Student: The target is a VOC domain-containing protein from Cyanobacteriota.

Target sequence: MFHHISIGAENPFRVAKVIAELTGGEFFEFPVAAGAYMVTFQDQYGSGIEVLPQNTVWTPGEVEAEAKPGEPLPRLGSVHAALSVVVSRETIEAVGNREGWLVRWCDRGPFQVIELWIENRFMLELLTADMTADYVHFMRPEVYSAFLAEVAATPAPEPAQQKWTATPEPAHV

Starting minibinder: SEREELEKEFYKVLREYREQKRRIRRKREKGKVSDKDYLKFYILFIQAMRLFKALYGDQNFFEILREE

Structure prediction before any mutation:
């Protein structure tokens, strides 16, 4: 299990406060770097998120990791996280709209998430209690393995001779 | 037409997928959700995904899944 991750932010205080609000956690100064914060969650695993100023980077150091001034990371990257929250979908959407951060409900198929793009640059996939229950079931190794086998065994229906290019209708029917 | 029949099947499966999602939520509230309920749900998702690919190719299936 992941006990914490570190992310960069333009406004670490603001970001830490929002994450604490969504998780029912608390946040504190993180003394390793000036202007950094630690968010602690209320769970049994000591889960948290470190929020650093965007121009502070981790380096190997000579004897241990050091947080030092450095070049800002790219605004978009391949790293994201999924996070269980204690608040409703409606609250998450209200928080995202309040902050001016992209927030949207997404159906991944076997489970659903609410994407919250922290400062419109870092994606958190937020899971309500029901979404977490669906996620946990799907991530059982035997369930995941059986799902992959079913995908491989399920043939696509044969369309008429040509590939269809029409835009799908929304599912209102 | 063959396309029209396939589209009818896709929207039928999509409707059943959404109904099964709601059923899982209701059964979980009562402590009665089972592995069979989830298996049906995953099969419906796979069927919808396959029908969508046949009808619409590389368009984004997950956009159609979004609720309004």
């Amino acid at each position: 299990m992941f006990h914490h991750i570190s992310i960069g932010a333009e406004n670490p205080f603001r970001v830490a406060k929002v994450i604490a609000e969504l998780t029912g956690g608390e946040f504190f100064e993180f003394p390793v770097a000036a202007g950094a914060y630690m968010v602690t969650f209320q769970d049994q695993y000591g889960s948290g998120i470190e929020v650093l100023p965007q121009n502070t980077v981790w380096t190997p150091g000579e004897v241990e990791a050091e947080a030092k001034p450095g070049e800002p990371l790219p605004r978009l990257g391949s790293v994201h996280a999924a996070l269980s929250v204690v608040v409703s979908r409606e609250t998450i959407e209200a928080v995202g709209n309040r902050e001016g951060w992209l927030v949207r409900w997404c159906d991944r198929g076997p489970f659903q998430v609410i994407e919250l793009w922290i400062e419109n640059r870092f994606m958190l996939e937020l899971l309500t209690a029901d979404m977490t229950a669906d996620y946990v079931h799907f991530m059982r190794p035997e369930v995941y393995s059986a799902f992959l086998a079913e995908v491989a065994a399920t043939p696509a229906p044969e369309p008429a001779q040509q590939k269809w290019t029409a835009t799908p209708e929304p599912a209102h029917v | 037409s063959e396309r029209e029949e396939l589209e009818k099947e896709f929207y039928k499966v999509l409707r059943e997928y959404r109904e099964q999602k709601r059923r899982i939520r209701r059964k979980r509230e009562k402590g009665k959700v089972s592995d069979k309920d989830y298996l049906k749900f995953y099969i419906l998702f796979i069927q919808a995904m396959r029908l969508f690919k046949a009808l619409y190719g590389d368009q984004n299936f997950f956009e159609i899944l979004r609720e309004e």

Tutor: All structures and binding effects here are computed predictions, not experimental measurements.

Student: What does the first step, Tyr38→Arg with Phe62→Tyr, do to the binder?

Tutor: Computed binding goes down sharply, and no reliable pose remains. In the starting design, our reference, Tyr38 on helix 2 hydrogen-bonds to the target's Asp134 and rests against it and His137. Phe62 on helix 3 touches the target's Arg108. Either edit could be responsible.

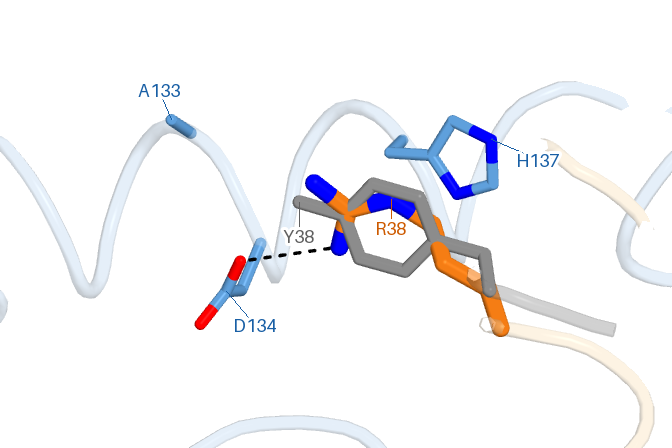
Tyr38→Arg near the target's Asp134 and His137, with the old side chain gray, the new one orange and target residues blue. In every panel, a dashed line is a polar contact in that particular model; the discussion ignores those that don't recur across predictions.

Student: What about Tyr38→Phe with Ile43→Leu?

Tutor: Again computed binding drops steeply, leaving no trustworthy pose. Phenylalanine keeps the ring but lacks the hydroxyl that bonds to the target's Asp134. That may matter, although reshaping residue 43, which lies against the target's Glu150, could also contribute.

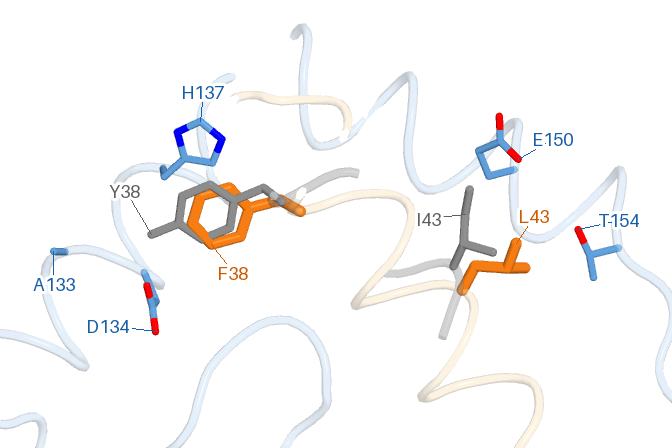
Tyr38→Phe and Ile43→Leu with the target's Asp134, His137 and Glu150.

Student: And Arg15→Glu with Ala54→Trp?

Tutor: Computed binding holds about level, so the reference stays. Position 15 has no lasting target contact either way. Trp54 keeps alanine's contact with the target's Pro157 and adds Glu158, but the binder loses contacts with Ala166, Pro168 and Glu169 along that loop, perhaps offsetting the gain.

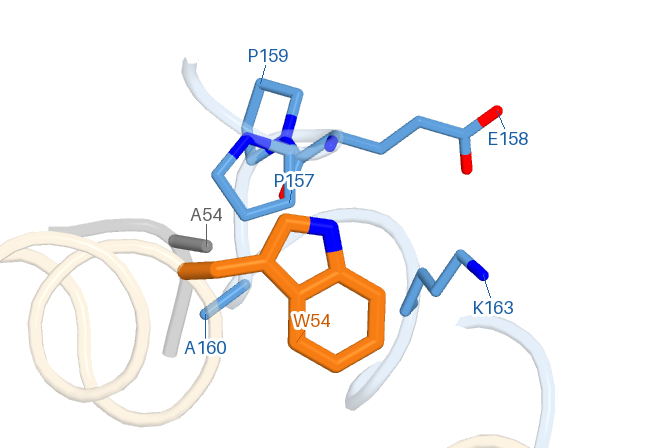
Ala54→Trp beside the target's Pro157 and Glu158.

Student: How do Tyr17→Ala and Ile64→Phe fare?

Tutor: Computed binding goes far down, with the binder's placement uncertain. Tyr17 on helix 1 hydrogen-bonds to the target's Asp107 and the backbone of Gly109, which alanine's methyl group cannot do. That is a plausible cause, but a bulkier residue 64 might also fit poorly where isoleucine meets the target's Pro170.

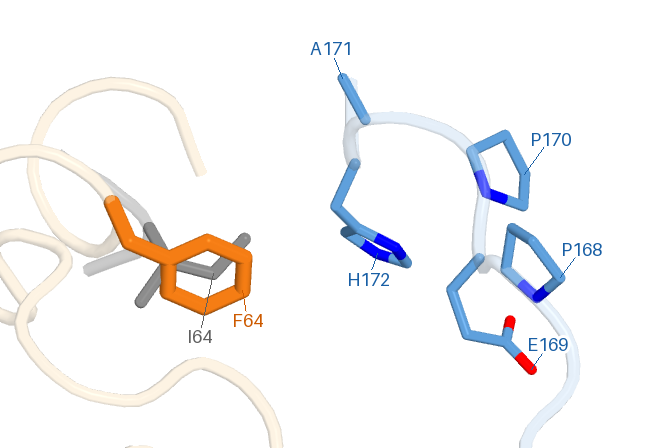
Ile64→Phe near the target's Pro168, Glu169 and Pro170.

Student: Suppose we take Ile46→Met and Leu65→Ile.

Tutor: There is a large fall in computed binding and no dependable pose. In the reference, Ile46 nestles among the target's Phe147, Glu150, Val151 and Thr154, while Leu65 touches its Asp107. Both replacements are hydrophobic, so I suspect shape: flexible methionine, for instance, may fill that site less well than branched isoleucine.

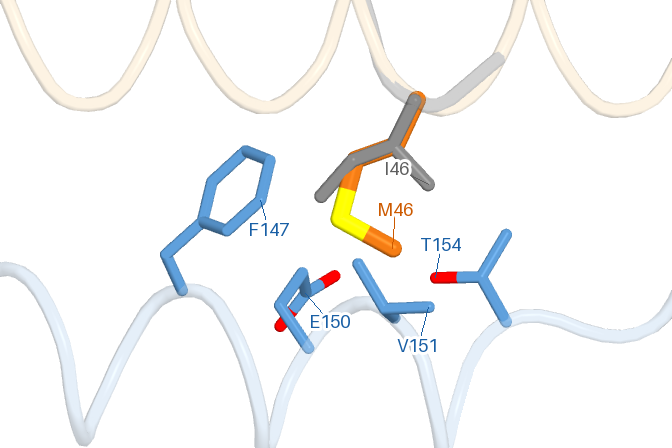
Ile46→Met, overlaid on the reference pose, with the target's Phe147, Glu150, Val151 and Thr154.

Student: What happens with Arg18→Tyr and Phe45→Met?

Tutor: Computed binding goes down. Tyr18 leans on the target's Ala171, which arginine only grazes, and Met45 keeps phenylalanine's partners, Gly109, Pro110 and Phe147. Despite gains elsewhere, the binder's Tyr17 loses its packing on Asp107 and its bond to Gly109. A ring at 45 may support this region better, though neither edit is tested alone.

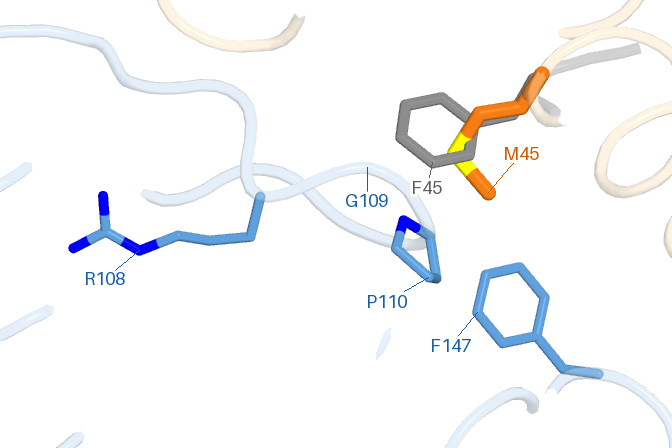
Phe45→Met with the target's Gly109, Pro110 and Phe147.

Student: And Lys21→Arg with Arg50→Phe?

Tutor: Computed binding goes up, and this design becomes the reference. Arg21 preserves lysine's salt bridge to the target's Asp107 and its contact with Gln112. Phe50 gives up arginine's hydrogen bonds to the target backbone at Val151 and Thr154, and lies against Val151, Thr154 and Ala156. A ring plausibly suits that largely nonpolar patch, but the credit belongs to the pair.

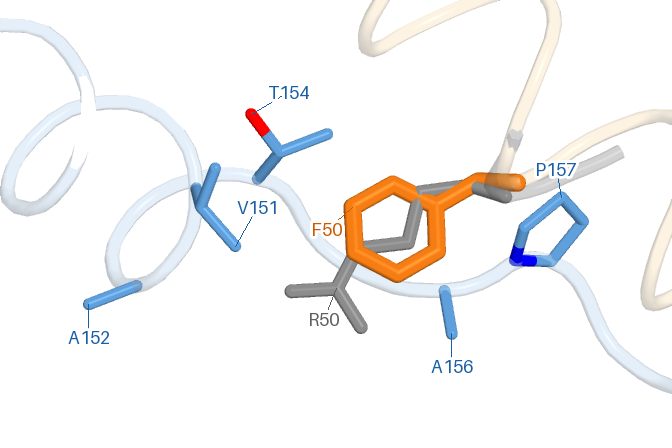
Arg50→Phe beside the target's Val151, Thr154 and Ala156.

Student: On that reference, what do Tyr38→Arg and Arg66→Ile do?

Tutor: They send computed binding sharply down, and no pose is convincing. Isoleucine's side chain cannot reproduce Arg66's hydrogen bond to the backbone of the target's Trp105. Still, Arg38 has now fared badly with different partners, suggesting that a positive charge near the target's Asp134 is no substitute for tyrosine.

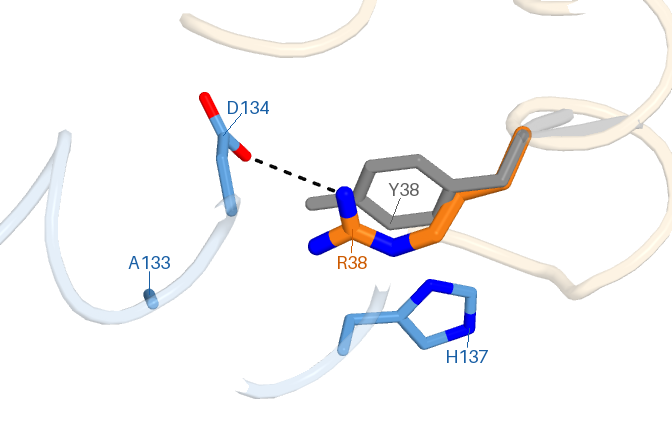
Tyr38→Arg with the target's Ala133, Asp134 and His137.

Student: What about Arg28→Tyr with Arg66→Gln?

Tutor: Computed binding hardly moves, and neither edit is kept. Tyr28 trades salt bridges to the target's Asp130 and Asp134 for packing against Ala129, Asp130 and Ala133. The binder's Arg25 gains a bridge to Asp130, possibly compensating. Residue 66 shifts from the target's Trp105 to Cys106 and the backbone of Asp107.

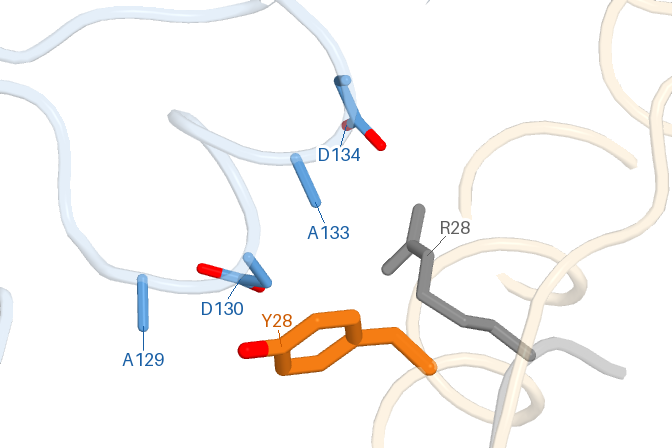
Arg28→Tyr among the target's Ala129, Asp130, Ala133 and Asp134.

Student: How about Glu4→Leu and Tyr38→Leu?

Tutor: Down goes computed binding, by a wide margin, with no reliable pose. Glu4 has no persistent target contact, so suspicion falls on position 38. Leucine offers neither a flat ring for the target's His137 nor a hydroxyl for its Asp134.

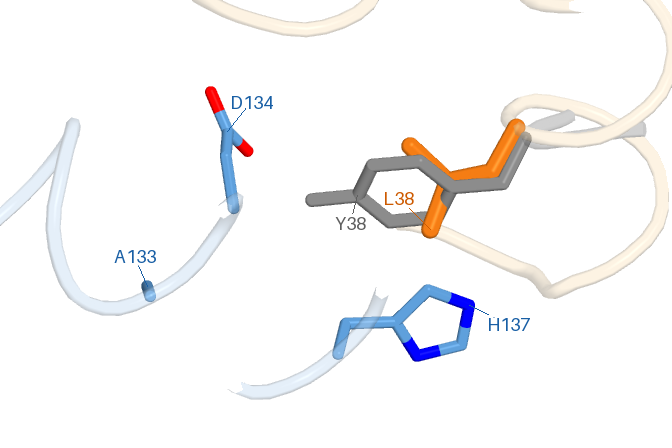
Tyr38→Leu near the target's Asp134 and His137.

Student: And Arg21→Met with Tyr38→Thr?

Tutor: Computed binding plunges, and the pose is unresolved. Threonine has a hydroxyl but is probably too short to reach the target's Asp134 as tyrosine does. Methionine also removes the charge that pairs with the target's Asp107, so both edits are suspects.

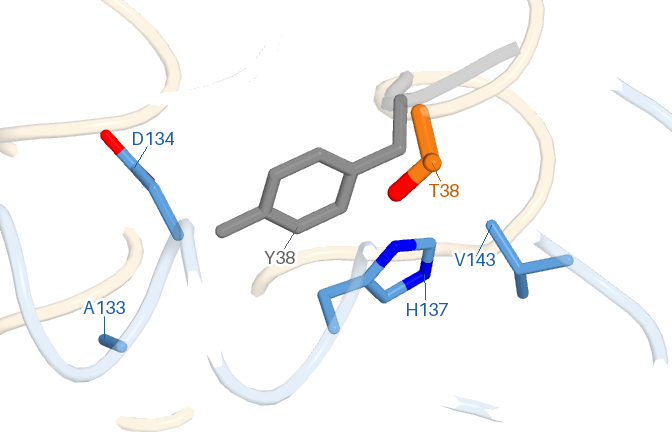
Tyr38→Thr, superimposed on the reference pose, with the target's Asp134 and His137.

Student: What comes of Ile43→Asn and Ala54→Met?

Tutor: Computed binding is essentially unchanged, so the reference stands. Asn43 lets go of the target's Glu150. Met54 only brushes the target's Pro157 and Trp164, whereas Ala54 sits against Pro157 and shares a backbone hydrogen bond with Ala160. Those contacts seem dispensable, which makes Tyr38→Phe the likelier cause of the second step's drop.

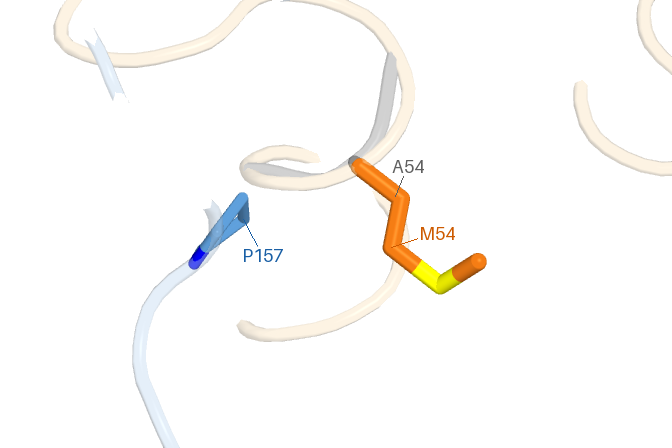
Ala54→Met near the target's Pro157, with the reference binder overlaid on the new pose.

Student: What if we combine Tyr42→Phe and Arg66→Gln?

Tutor: Computed binding goes down. Phe42 still touches the target's Pro110, His137, Phe138, Val143 and Phe147, but loses the hydrogen bond to His137. Gln66 lies against the target's Trp105 and Cys106 without arginine's backbone bond. Since Gln66 is tolerated alongside Tyr28, the missing hydroxyl at 42 is the more probable explanation.

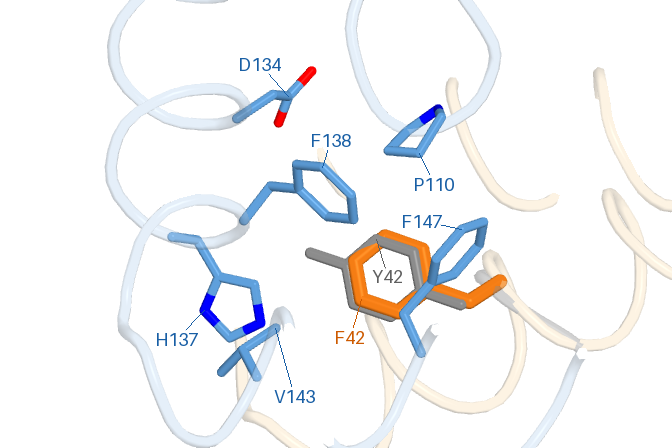
Tyr42→Phe among the target's Pro110, His137, Phe138, Val143 and Phe147.

Student: And Leu6→His with Glu68→Asp?

Tutor: Computed binding stays about the same, and the edits are left behind. Residue 6 exchanges the target's Ala160 for Trp164, and the shorter Asp68 loses glutamate's contact with the target's Trp105. These positions near the binder's ends appear forgiving.

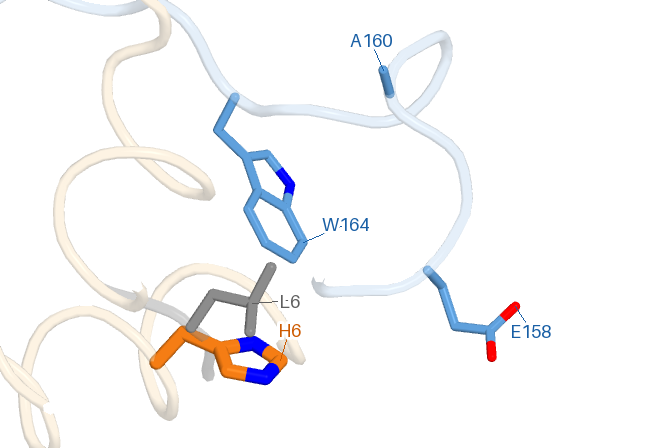
Leu6→His near the target's Ala160 and Trp164.

Student: How do Phe62→Met and Leu65→Ile turn out?

Tutor: They take computed binding down. Residue 62 moves from the target's Arg108 to Trp105, Cys106 and Asp107, while residue 65 loses Asp107, so helix 3 may sit less well. A pose survives with Ile65 here, hinting that Ile46→Met contributes to the larger fall in the fifth step.

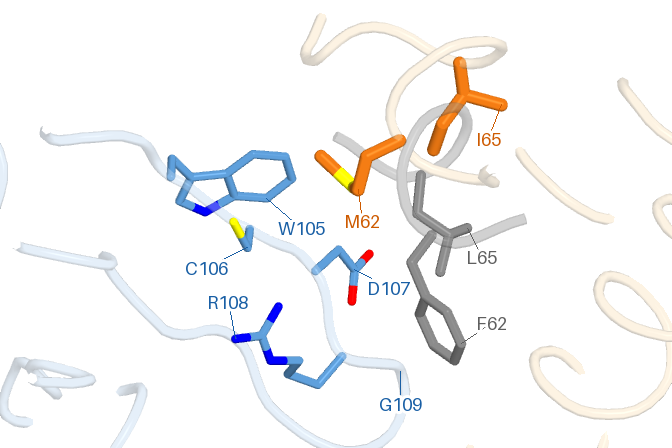
Phe62→Met and Leu65→Ile beside the target's Trp105 through Gly109.

Student: What about Leu65→Ala with Arg66→His?

Tutor: No real change in computed binding, so we keep the reference. Ala65 loses the target's Asp107, though the binder's Phe62 picks it up, along with Gly109. His66 retains arginine's packing and backbone bond with the target's Trp105 and adds Cys106. Leucine's contact therefore seems replaceable, at least with Phe62 present.

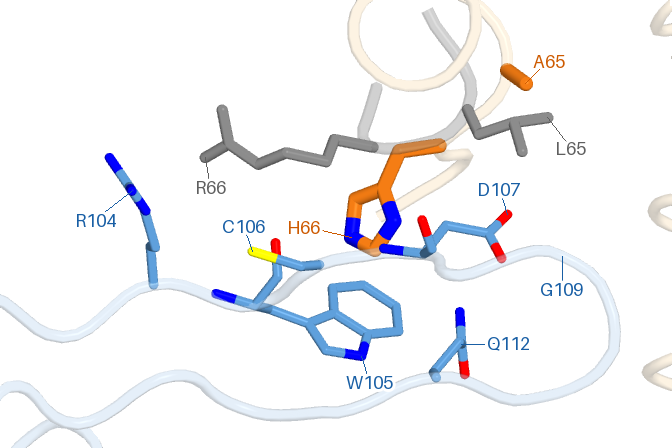
Leu65→Ala and Arg66→His with the target's Trp105, Cys106 and Asp107.

Student: And Arg3→Phe with Arg66→Ser?

Tutor: Computed binding goes up, making this the new reference. Phe3 keeps arginine's contact with the target's Ala160 and adds Trp164, a natural partner for an aromatic ring. Ser66 still touches the target's Trp105, but its hydrogen bond moves to the backbone of Asp107. The binder's Arg21 also gains Trp105, and Phe50 gains Pro157. The two edits' shares cannot be separated.

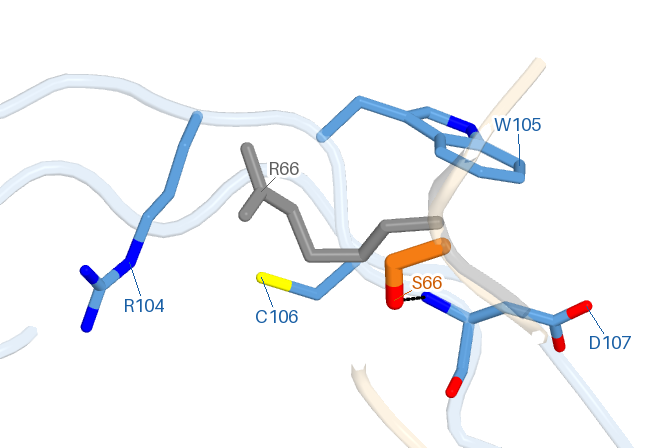
Arg66→Ser beside the target's Trp105, Cys106 and Asp107.

Student: Which design is best overall?

Tutor: That one, carrying Arg3→Phe, Lys21→Arg, Arg50→Phe and Arg66→Ser. Its computed binding is far above the starting design's, and its modelled interface is confident.

Final sequence: SEFEELEKEFYKVLREYREQRRRIRRKREKGKVSDKDYLKFYILFIQAMFLFKALYGDQNFFEILSEE

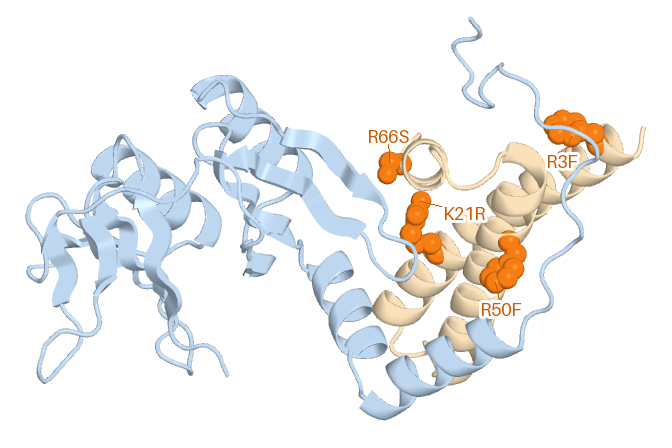
The whole final complex, with the target pale blue, the binder pale orange and side chains that differ from the start as orange spheres.

Student: So what does this target want from a binder?

Tutor: The predictions favor tyrosines at binder positions 38 and 42, offering rings and hydroxyls to the target's Asp134 and His137. Every tested replacement of Tyr38 accompanies a steep fall in computed binding. Around the target's Asp107 and Gly109, they favor Tyr17 and a positive side chain at 21.

For the target's nonpolar surfaces, they favor Phe45 against Pro110 and Phe147, branched Ile46 against Phe147 and Val151, Phe50 near Ala156, and Phe3 against Trp164. On helix 3, they favor Phe62 by the target's Arg108 and a polar residue at 66, such as serine, that can bond to the target backbone. Binder positions 6, 15, 28, 43, 54 and 68 look more permissive.

They argue against stripping the tyrosines of their hydrogen bonds, or putting methionine at 45, 46 or 62. Because every step pairs two edits, each preference for a single position remains an inference.